The starting design is a 76-residue minibinder directed at bacterial ribosome-binding factor A.

Target sequence: METTRQNKISRLLQKELSEIFLLQTKAMPGILISVSAVRISPDMSIARVYLSVFPSEKAEEMVKNINENMKSIRFELGTRVRHQLRIIPELKFFVDDSLDYIEKIDSLLK

Starting design: SEELVEVFEGGFRRYAILARTARRQLAAIDTPLARRNVRAVRQLIREITARARAYLRANPGNRRLRRSFERFLRSQ

Computed backbone of the complex, before any changes:
């Protein structure tokens, strides 16, 4: 169960990370990345960031690359939020979901 | 069928977010690839919409799904 402070920080990180990924689209214009959720640990040492990637077949590779570049992303995040947070959590990125809902629906209709 | 309704609802939520993201990407950098992403997401929305309509015609009593679907359509 997350506290009100954890919820506020999670929403701030979700907003700022979304902006960071949006600005990076110049390097990857064929890829969409949306931040579906951010869950921050109670001591604020780590933030788990759940990403939806389109096209979905690129999701695992893209999230792997994003994790390999975590320090650069965290640095940019820090510059954006340094006046709001004293401690910037480590970031860990996960594939939230494949965007294959059509296949799931069709499978369940059989 | 509860699982199917949950999958529809998940798809509605995710595709709405994806559509917003694609439009923001296009507004930030207008390229053929960004335009393609908007079109691809619109196609996903057409596909889930067609399936939801067909399912609701066959299952007219499913008020949970109908309400969720109508909410999704208004967001489009």
């Amino acid at each position: 169960m997350e506290t009100t402070r954890q919820n506020k920080i999670s929403r701030l990180l979700q907003k700022e990370l979304s902006e960071i990924f949006l600005l990076q689209t110049k390097a990857m214009p064929g890829i969409l990345i949306s931040v579906s959720a951010v869950r921050i640990s109670p001591d604020m040492s780590i933030a788990r960031v759940y990403l939806s990637v389109f096209p979905s077949e690129k999701a695992e590779e893209m999230v792997k690359n994003i994790n390999e570049n975590m320090k650069s992303i965290r640095f940019e995040l820090g510059t954006r939020v340094r006046h709001q947070l004293r401690i910037i959590p480590e970031l860990k990125f996960f594939v939230d979901d494949s965007l294959d809902y059509i296949e799931k629906i069709d499978s369940l209709l059989k | 069928s509860e699982e199917l309704v949950e999958v529809f609802e998940g798809g509605f939520r995710r595709y709405a977010i994806l559509a917003r993201t694609a439009r923001r990407q296009l507004a930030a950098i207008d390229t053929p690839l960004a335009r393609r992403n908007v079109r691809a997401v619109r196609q996903l929305i057409r596909e889930i919409t067609a399936r939801a309509r067909a399912y609701l015609r066959a299952n007219p009593g499913n008020r949970r799904l109908r309400r969720s679907f109508e909410r999704f359509l208004r967001s489009q």

Two binder helices, joined by a loop, lie against the target. At one end, binder Leu4, Val7, Phe8, Ile48 and Arg51 gather around the target helix that carries Ile102, Ile105 and Leu108. At the other, binder Ala22, Gln25 and Asn37 meet Leu32 on a target strand.

All structures and outcomes here are a model's predictions, and none is a laboratory measurement. Each step edits the parent sequence, meaning the best design so far.

Q: What does Phe8→Lys, in the binder's first helix, do to the design?

A: It is predicted to be damaging. Phe8 rests on target Ile105, whereas lysine finds no lasting partner, and binder Leu4 also loses target Ile105 and Leu109. A charged side chain probably suits this hydrophobic patch poorly. The parent sequence stays.

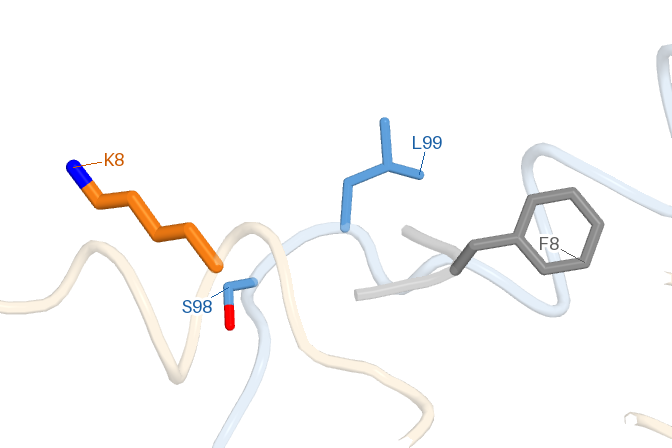
Phe8→Lys near target Ser98 and Leu99, with the old binder overlaid on the new pose, the old side chain gray, the new one orange and target residues blue. Each close-up shows one of several predicted models, with close polar atoms joined by dashes; the text counts only contacts that most of the models share.

Q: How does Arg14→His, further along that helix, fare?

A: Predicted affinity is higher, and His14 joins the parent sequence. Arginine makes a salt bridge with target Asp96 and lies against target Tyr101. Histidine touches and hydrogen-bonds to both, while binder Thr21 gains a hydrogen bond to target Ser34. A compact polar ring seems to fit here better than a long, charged chain.

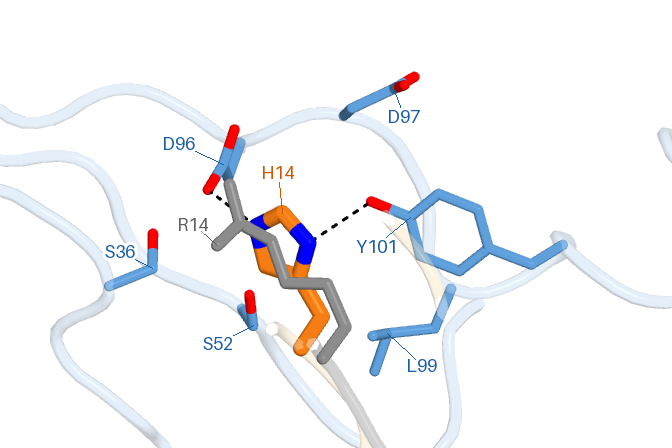
Arg14→His among target Ser36, Asp96, Leu99 and Tyr101.

Q: What follows from Arg13→Leu in the first helix with Glu47→Met in the second?

A: The variant is far inferior by the score and is dropped. Leucine cannot replace Arg13's hydrogen bond to the backbone of target Ser36, and the binder's polar links to target Tyr101, Ser34 and Glu19 also go. Met47 touches target Ile102 as glutamate does. Suspicion falls on position 13, though neither edit is tested alone.

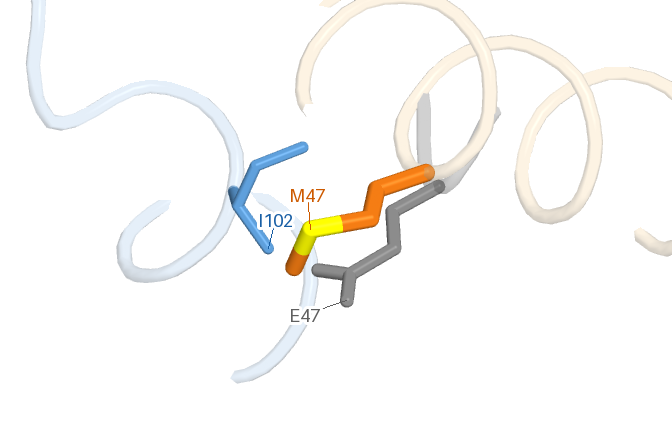
Glu47→Met beside target Ile102.

Q: What about Ile29→Glu in the loop with Asn37→Phe in the second helix?

A: This design is less likely to bind, by the model, so neither edit is kept. Glu29 turns a simple contact with target Lys26 into a salt bridge. Phe37 still meets target Leu32 but cannot make asparagine's hydrogen bond to the backbone of target Pro29, and binder Gln25 loses its bond there too. Those losses may outweigh the new charge pair.

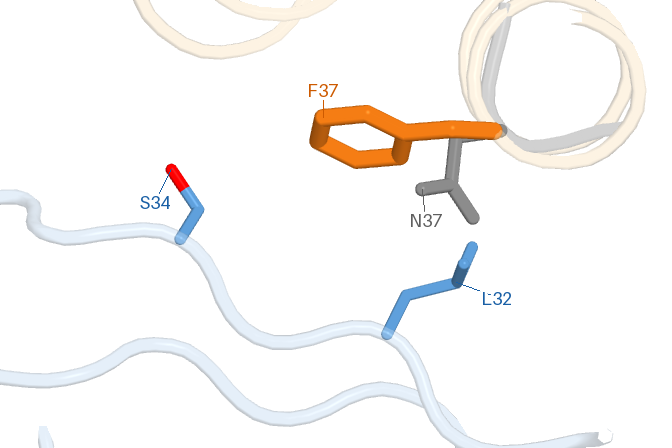
Asn37→Phe near target Leu32 and Ser34, with the old binder overlaid on the new pose.

Q: How do Tyr15→Gln and Gln25→Ser, both in the first helix, compare with the parent sequence?

A: Predicted affinity is lower, and both are set aside. Tyr15 lies against target Leu99, Tyr101 and Ile102, Gln25 lies against target Pro29 and Leu32, and each hydrogen-bonds to the target backbone. Their smaller replacements only graze the surface, apparently lacking the reach.

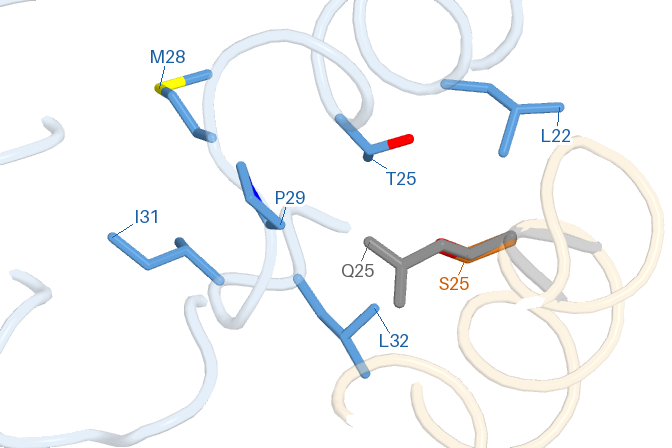
Gln25→Ser with target Leu22, Thr25, Pro29 and Leu32.

Q: What happens with Leu18→Glu in the first helix and Asn37→Thr in the second?

A: The step is predicted to be severely damaging and is discarded. Leu18 covers target Leu32 and Phe54, while glutamate hydrogen-bonds to target Ser52 instead. Thr37 touches both of those hydrophobic residues but lacks asparagine's bond to the backbone of target Pro29. Placing a charge against this oily surface is one plausible cost.

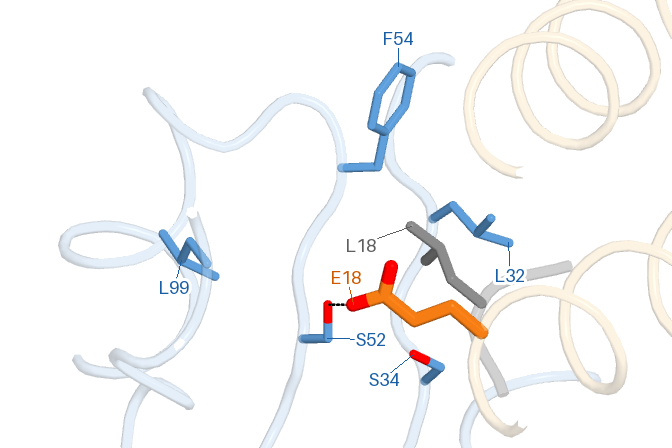
Leu18→Glu with target Leu32, Ser52 and Phe54.

Q: How does the first helix take Glu3→Leu together with His14→Leu?

A: The result is inferior by the score, leaving the parent sequence in place. Position 3 touches target Leu108 either way. Leu14 sits against target Leu99 and Tyr101 but cannot form histidine's hydrogen bonds to target Asp96 and Tyr101, which suggests that hydrophobic contact alone is a poor substitute.

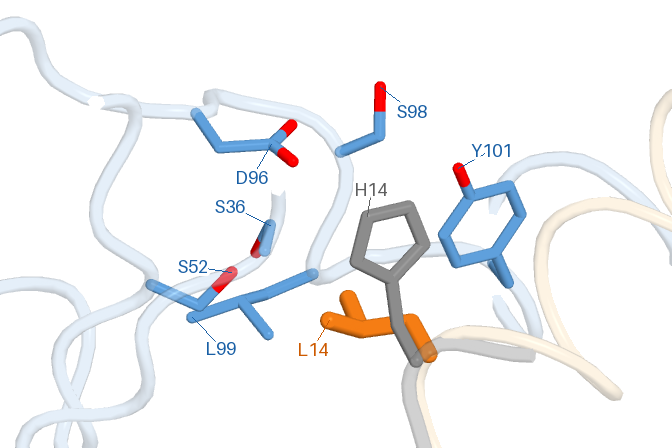
His14→Leu with target Asp96, Leu99 and Tyr101.

Q: What is the effect of Ala22→Ile, late in the first helix?

A: Predicted affinity is much lower, so alanine stays. Both side chains touch target Leu32, but with isoleucine, binder Leu18 loses target Phe54, and binder Thr21 and Gln25 lose hydrogen bonds. The branched side chain probably wedges apart surfaces that alanine allows to meet closely.

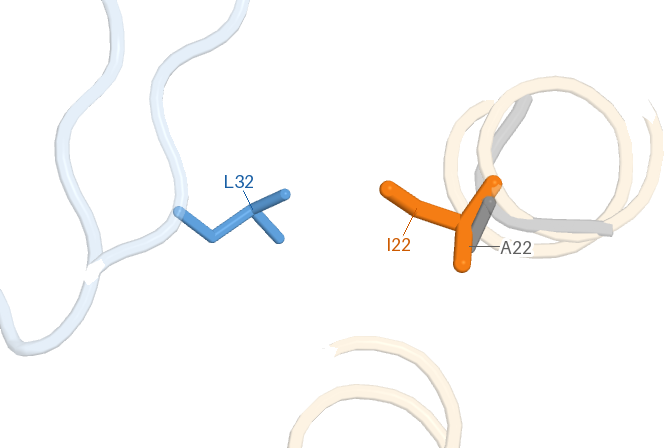
Ala22→Ile at target Leu32, with the old binder overlaid on the new pose.

Q: Where do Leu44→Tyr and Glu47→Ser, in the second helix, leave the design?

A: It is less likely to bind, by the model, and the pair is dropped. Tyr44 settles against target Phe54, which leucine only brushes, and Ser47 retains the contact with target Ile102. However, binder Tyr15 loses that same isoleucine, and binder Asn37 loses its backbone hydrogen bond to target Pro29. The local gain may come at the expense of the wider fit.

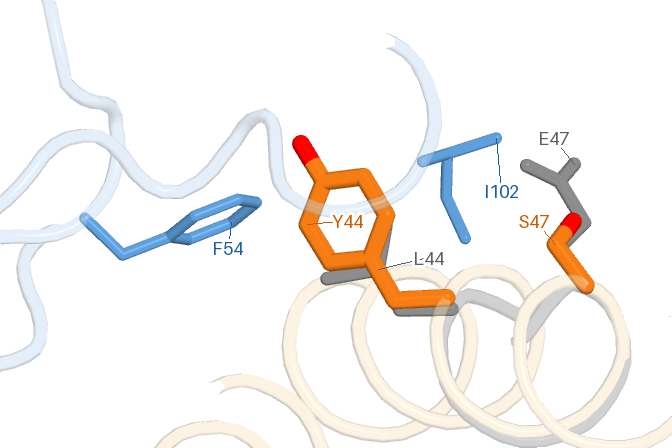
Leu44→Tyr and Glu47→Ser with target Phe54 and Ile102.

Q: What comes of Ile17→Leu in the first helix with Ile29→Phe in the loop?

A: The step is predicted to be advantageous, and both edits carry forward. Leu17 rests on target Ser34 and Ser36, which isoleucine scarcely reaches. Phe29 keeps the contact with target Lys26 and adds target Leu23, plausibly because its ring spans more nonpolar surface. Binder Gln25 also gains a hydrogen bond to target Thr25. This step alone cannot divide the credit.

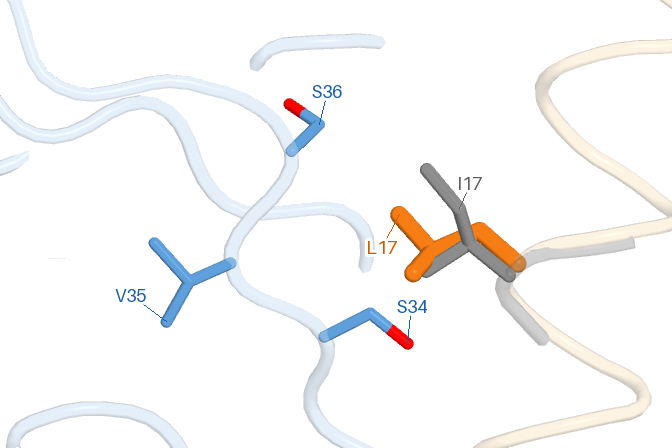
Ile17→Leu beside target Ser34, Val35 and Ser36.

Q: How about Leu4→Val in the first helix with Leu33→Ala in the second?

A: This variant is superior by the score and becomes the parent sequence. Val4 keeps target Leu108 and Leu109 but gives up Ile105, while Ala33 touches target Pro29 as leucine does. These contacts do not explain the gain. The smaller side chains may let the binder settle differently, since its Tyr15 now touches and hydrogen-bonds to target Leu99.

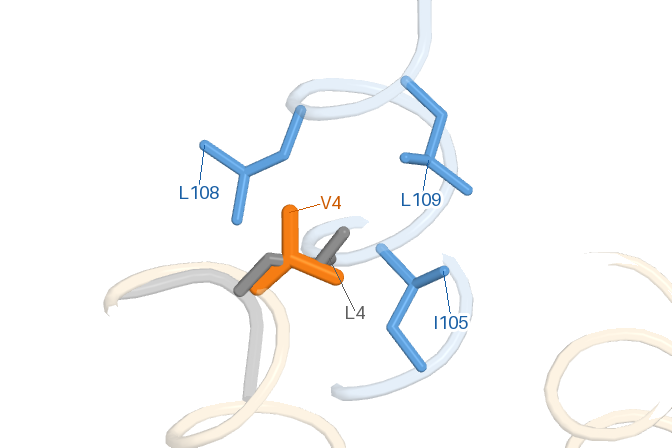
Leu4→Val with target Ile105, Leu108 and Leu109.

Q: What do Arg24→Pro in the first helix and Ala33→Met in the second bring?

A: Predicted affinity is far lower, and neither is retained. Met33 adds target Gly30 to the contact with Pro29, but Pro24 forfeits arginine's salt bridge with target Glu19 and only skims target Leu22. Proline also lacks the backbone amide hydrogen that a helix uses, so it may distort this stretch.

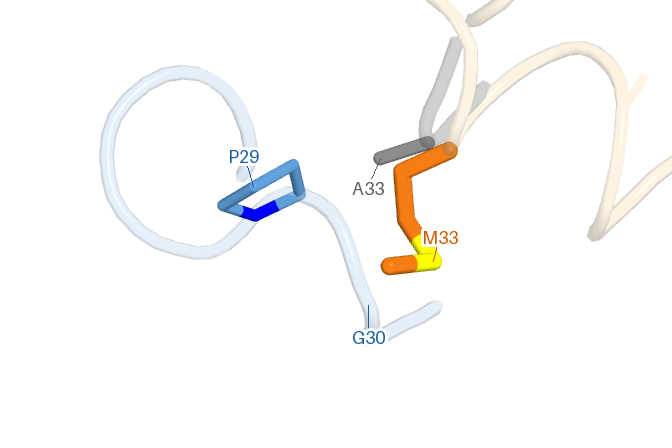
Ala33→Met next to target Pro29 and Gly30.

Q: What does the loop edit Phe29→Ile do on its own?

A: It is predicted to be strongly damaging, so Phe29 remains. Isoleucine keeps target Lys26 but loses Leu23, and binder Gln25 and Asn37 lose target Leu22 and Gly30, respectively. This reversal isolates position 29, where the aromatic ring appears to anchor the loop and steady its neighbors.

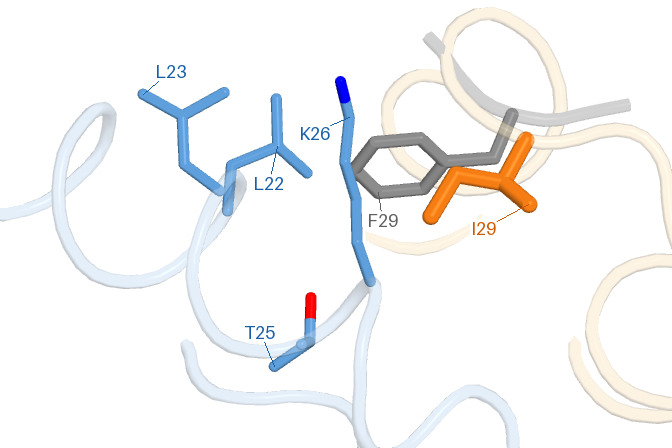
Phe29→Ile with target Leu22, Leu23, Thr25 and Lys26.

Q: How does the design respond to Ile48→Val and Arg51→Leu in the second helix?

A: It is inferior by the score, and the parent sequence stands. Val48 keeps target Ile102 but no longer reaches Ile105. Leu51 touches both, yet gives up arginine's salt bridge with target Asp106. Either loss could account for the decline.

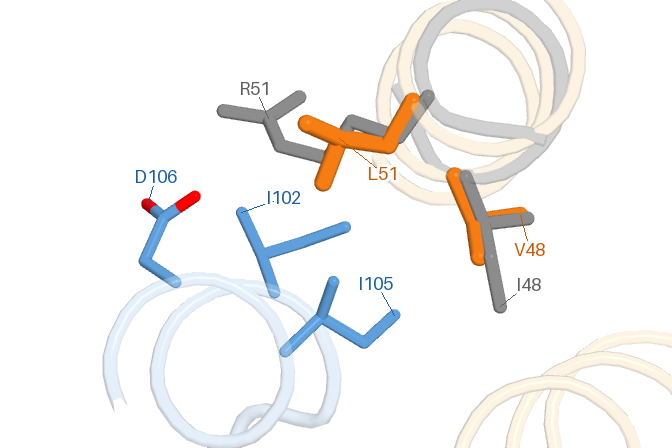
Ile48→Val and Arg51→Leu facing target Ile102, Ile105 and Asp106.

Q: What results from Glu9→Ile and His14→Lys in the first helix?

A: The variant is much less likely to bind, by the model, and is not kept. In the parent sequence, Glu9 has no stable target partner, while His14 hydrogen-bonds to target Asp96 and Tyr101. Losing histidine is a reasonable suspect, but the model cannot place this variant reliably, so its contacts offer no explanation.

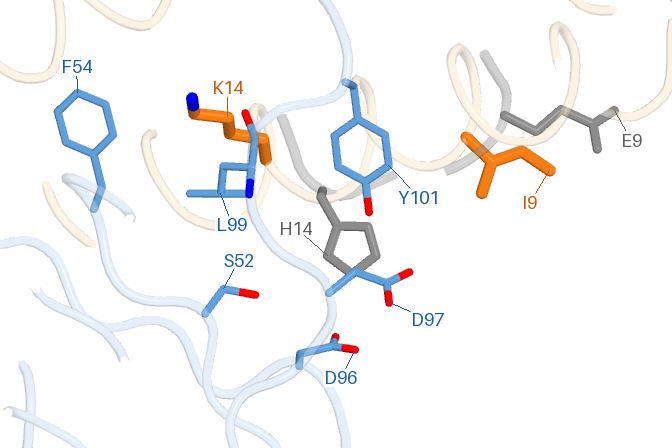
His14→Lys and Glu9→Ile, with the variant overlaid on the earlier design's pose and target Asp96, Leu99 and Tyr101 shown.

Q: What about Gln25→His in the first helix with Asn37→His in the second?

A: Together they are predicted to be highly damaging, and both are dropped. His37 adds target Ile31 and Phe54, plus a hydrogen bond to the backbone of target Gly30. His25 keeps target Leu32 but loses glutamine's hydrogen bonds to target Thr25 and Ile31, and binder Ala22 and Arg24 shed contacts too. The rings may crowd this closely fitted region.

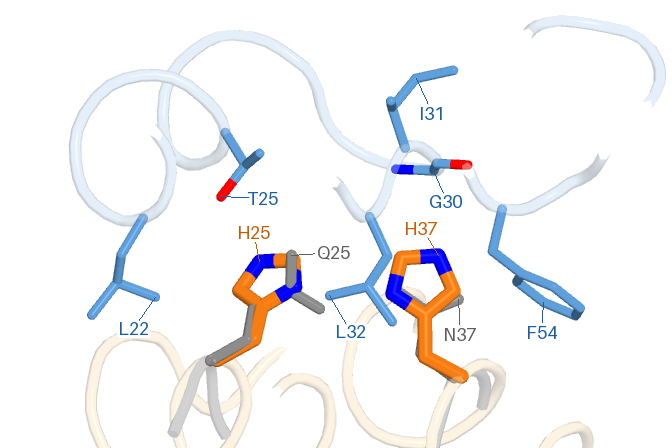
Gln25→His and Asn37→His around target Thr25, Gly30, Ile31, Leu32 and Phe54.

Q: How do Phe8→Glu and His14→Tyr, in the first helix, turn out?

A: Predicted affinity is much lower, so the parent sequence is unchanged. Position 8 shifts from target Ile105 to Leu108, and binder Val4 loses target Leu108 and Leu109. Tyr14 meets target Ser52, Ser98 and Ile102 without histidine's hydrogen bonds. The new charge, the larger ring or both may displace the helix.

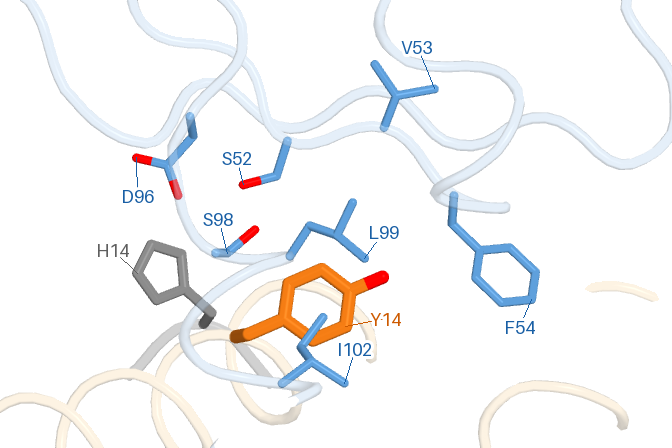
His14→Tyr among target Ser52, Asp96, Ser98 and Ile102.

Q: What follows from Arg24→Tyr in the first helix and Arg51→Trp in the second?

A: The design is far inferior by the score and is set aside. Tyr24 keeps target Leu22, and Trp51 lies on target Ile105, Asp106 and Leu109, but the salt bridges to target Glu19 and Asp106 are gone. Binder positions 48 and 51 also lose target Ile102. Aromatic bulk seems unable to replace charge pairing here.

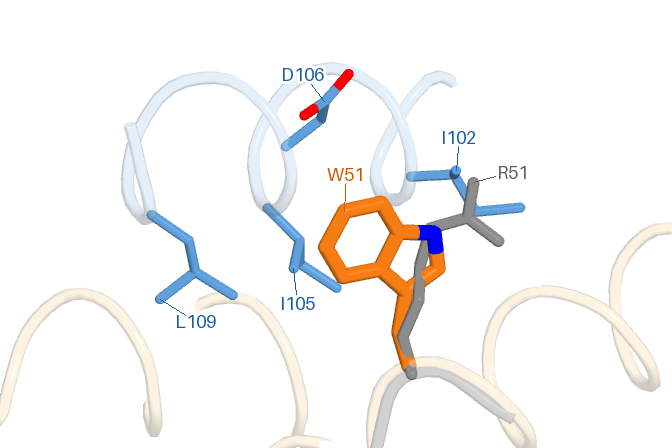
Arg51→Trp with target Ile102, Ile105, Asp106 and Leu109.

The best design in the series carries Leu4→Val, Arg14→His, Ile17→Leu, Ile29→Phe and Leu33→Ala. It is far superior to the start by the score, and its interface is predicted with confidence.

Final design: SEEVVEVFEGGFRHYALLARTARRQLAAFDTPAARRNVRAVRQLIREITARARAYLRANPGNRRLRRSFERFLRSQ

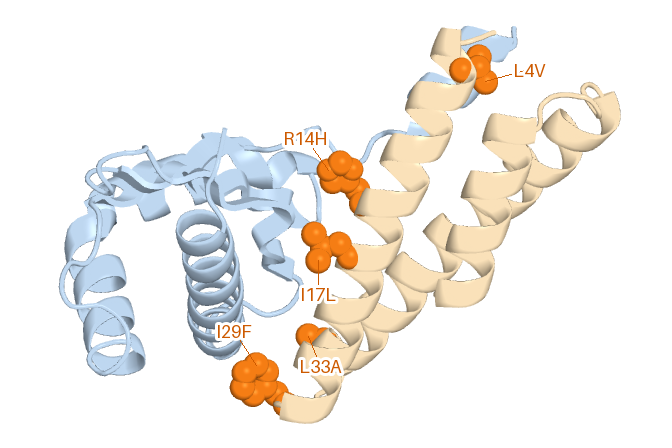
The final complex, with the target pale blue, the binder pale orange and side chains that differ from the start as orange spheres.

Against this target, the predictions favor hydrophobic side chains sized to their sites. Binder Phe8 and Ile48 cover target Ile105, binder Leu18 covers target Leu32 and Phe54, and binder Phe29 reaches target Leu23, while a small Ala22 allows a close approach to target Leu32. Binder Val4, Leu17 and Ala33 are favored too, though each is introduced only as part of a pair.

They also favor well-placed polar groups: binder His14 at target Asp96 and Tyr101, binder Tyr15 and Gln25 at the target backbone, and binder Arg24 and Arg51 opposite target Glu19 and Asp106. The evidence is clearest for binder Phe8, His14, Ala22 and Phe29, each tested by a single edit.

The predictions argue against charges on the hydrophobic patches, bulk at binder position 22 and, less directly, proline within a helix or replacement of binder Asn37. They also tend to disfavor a new local contact that costs the hydrogen bonds and salt bridges around it.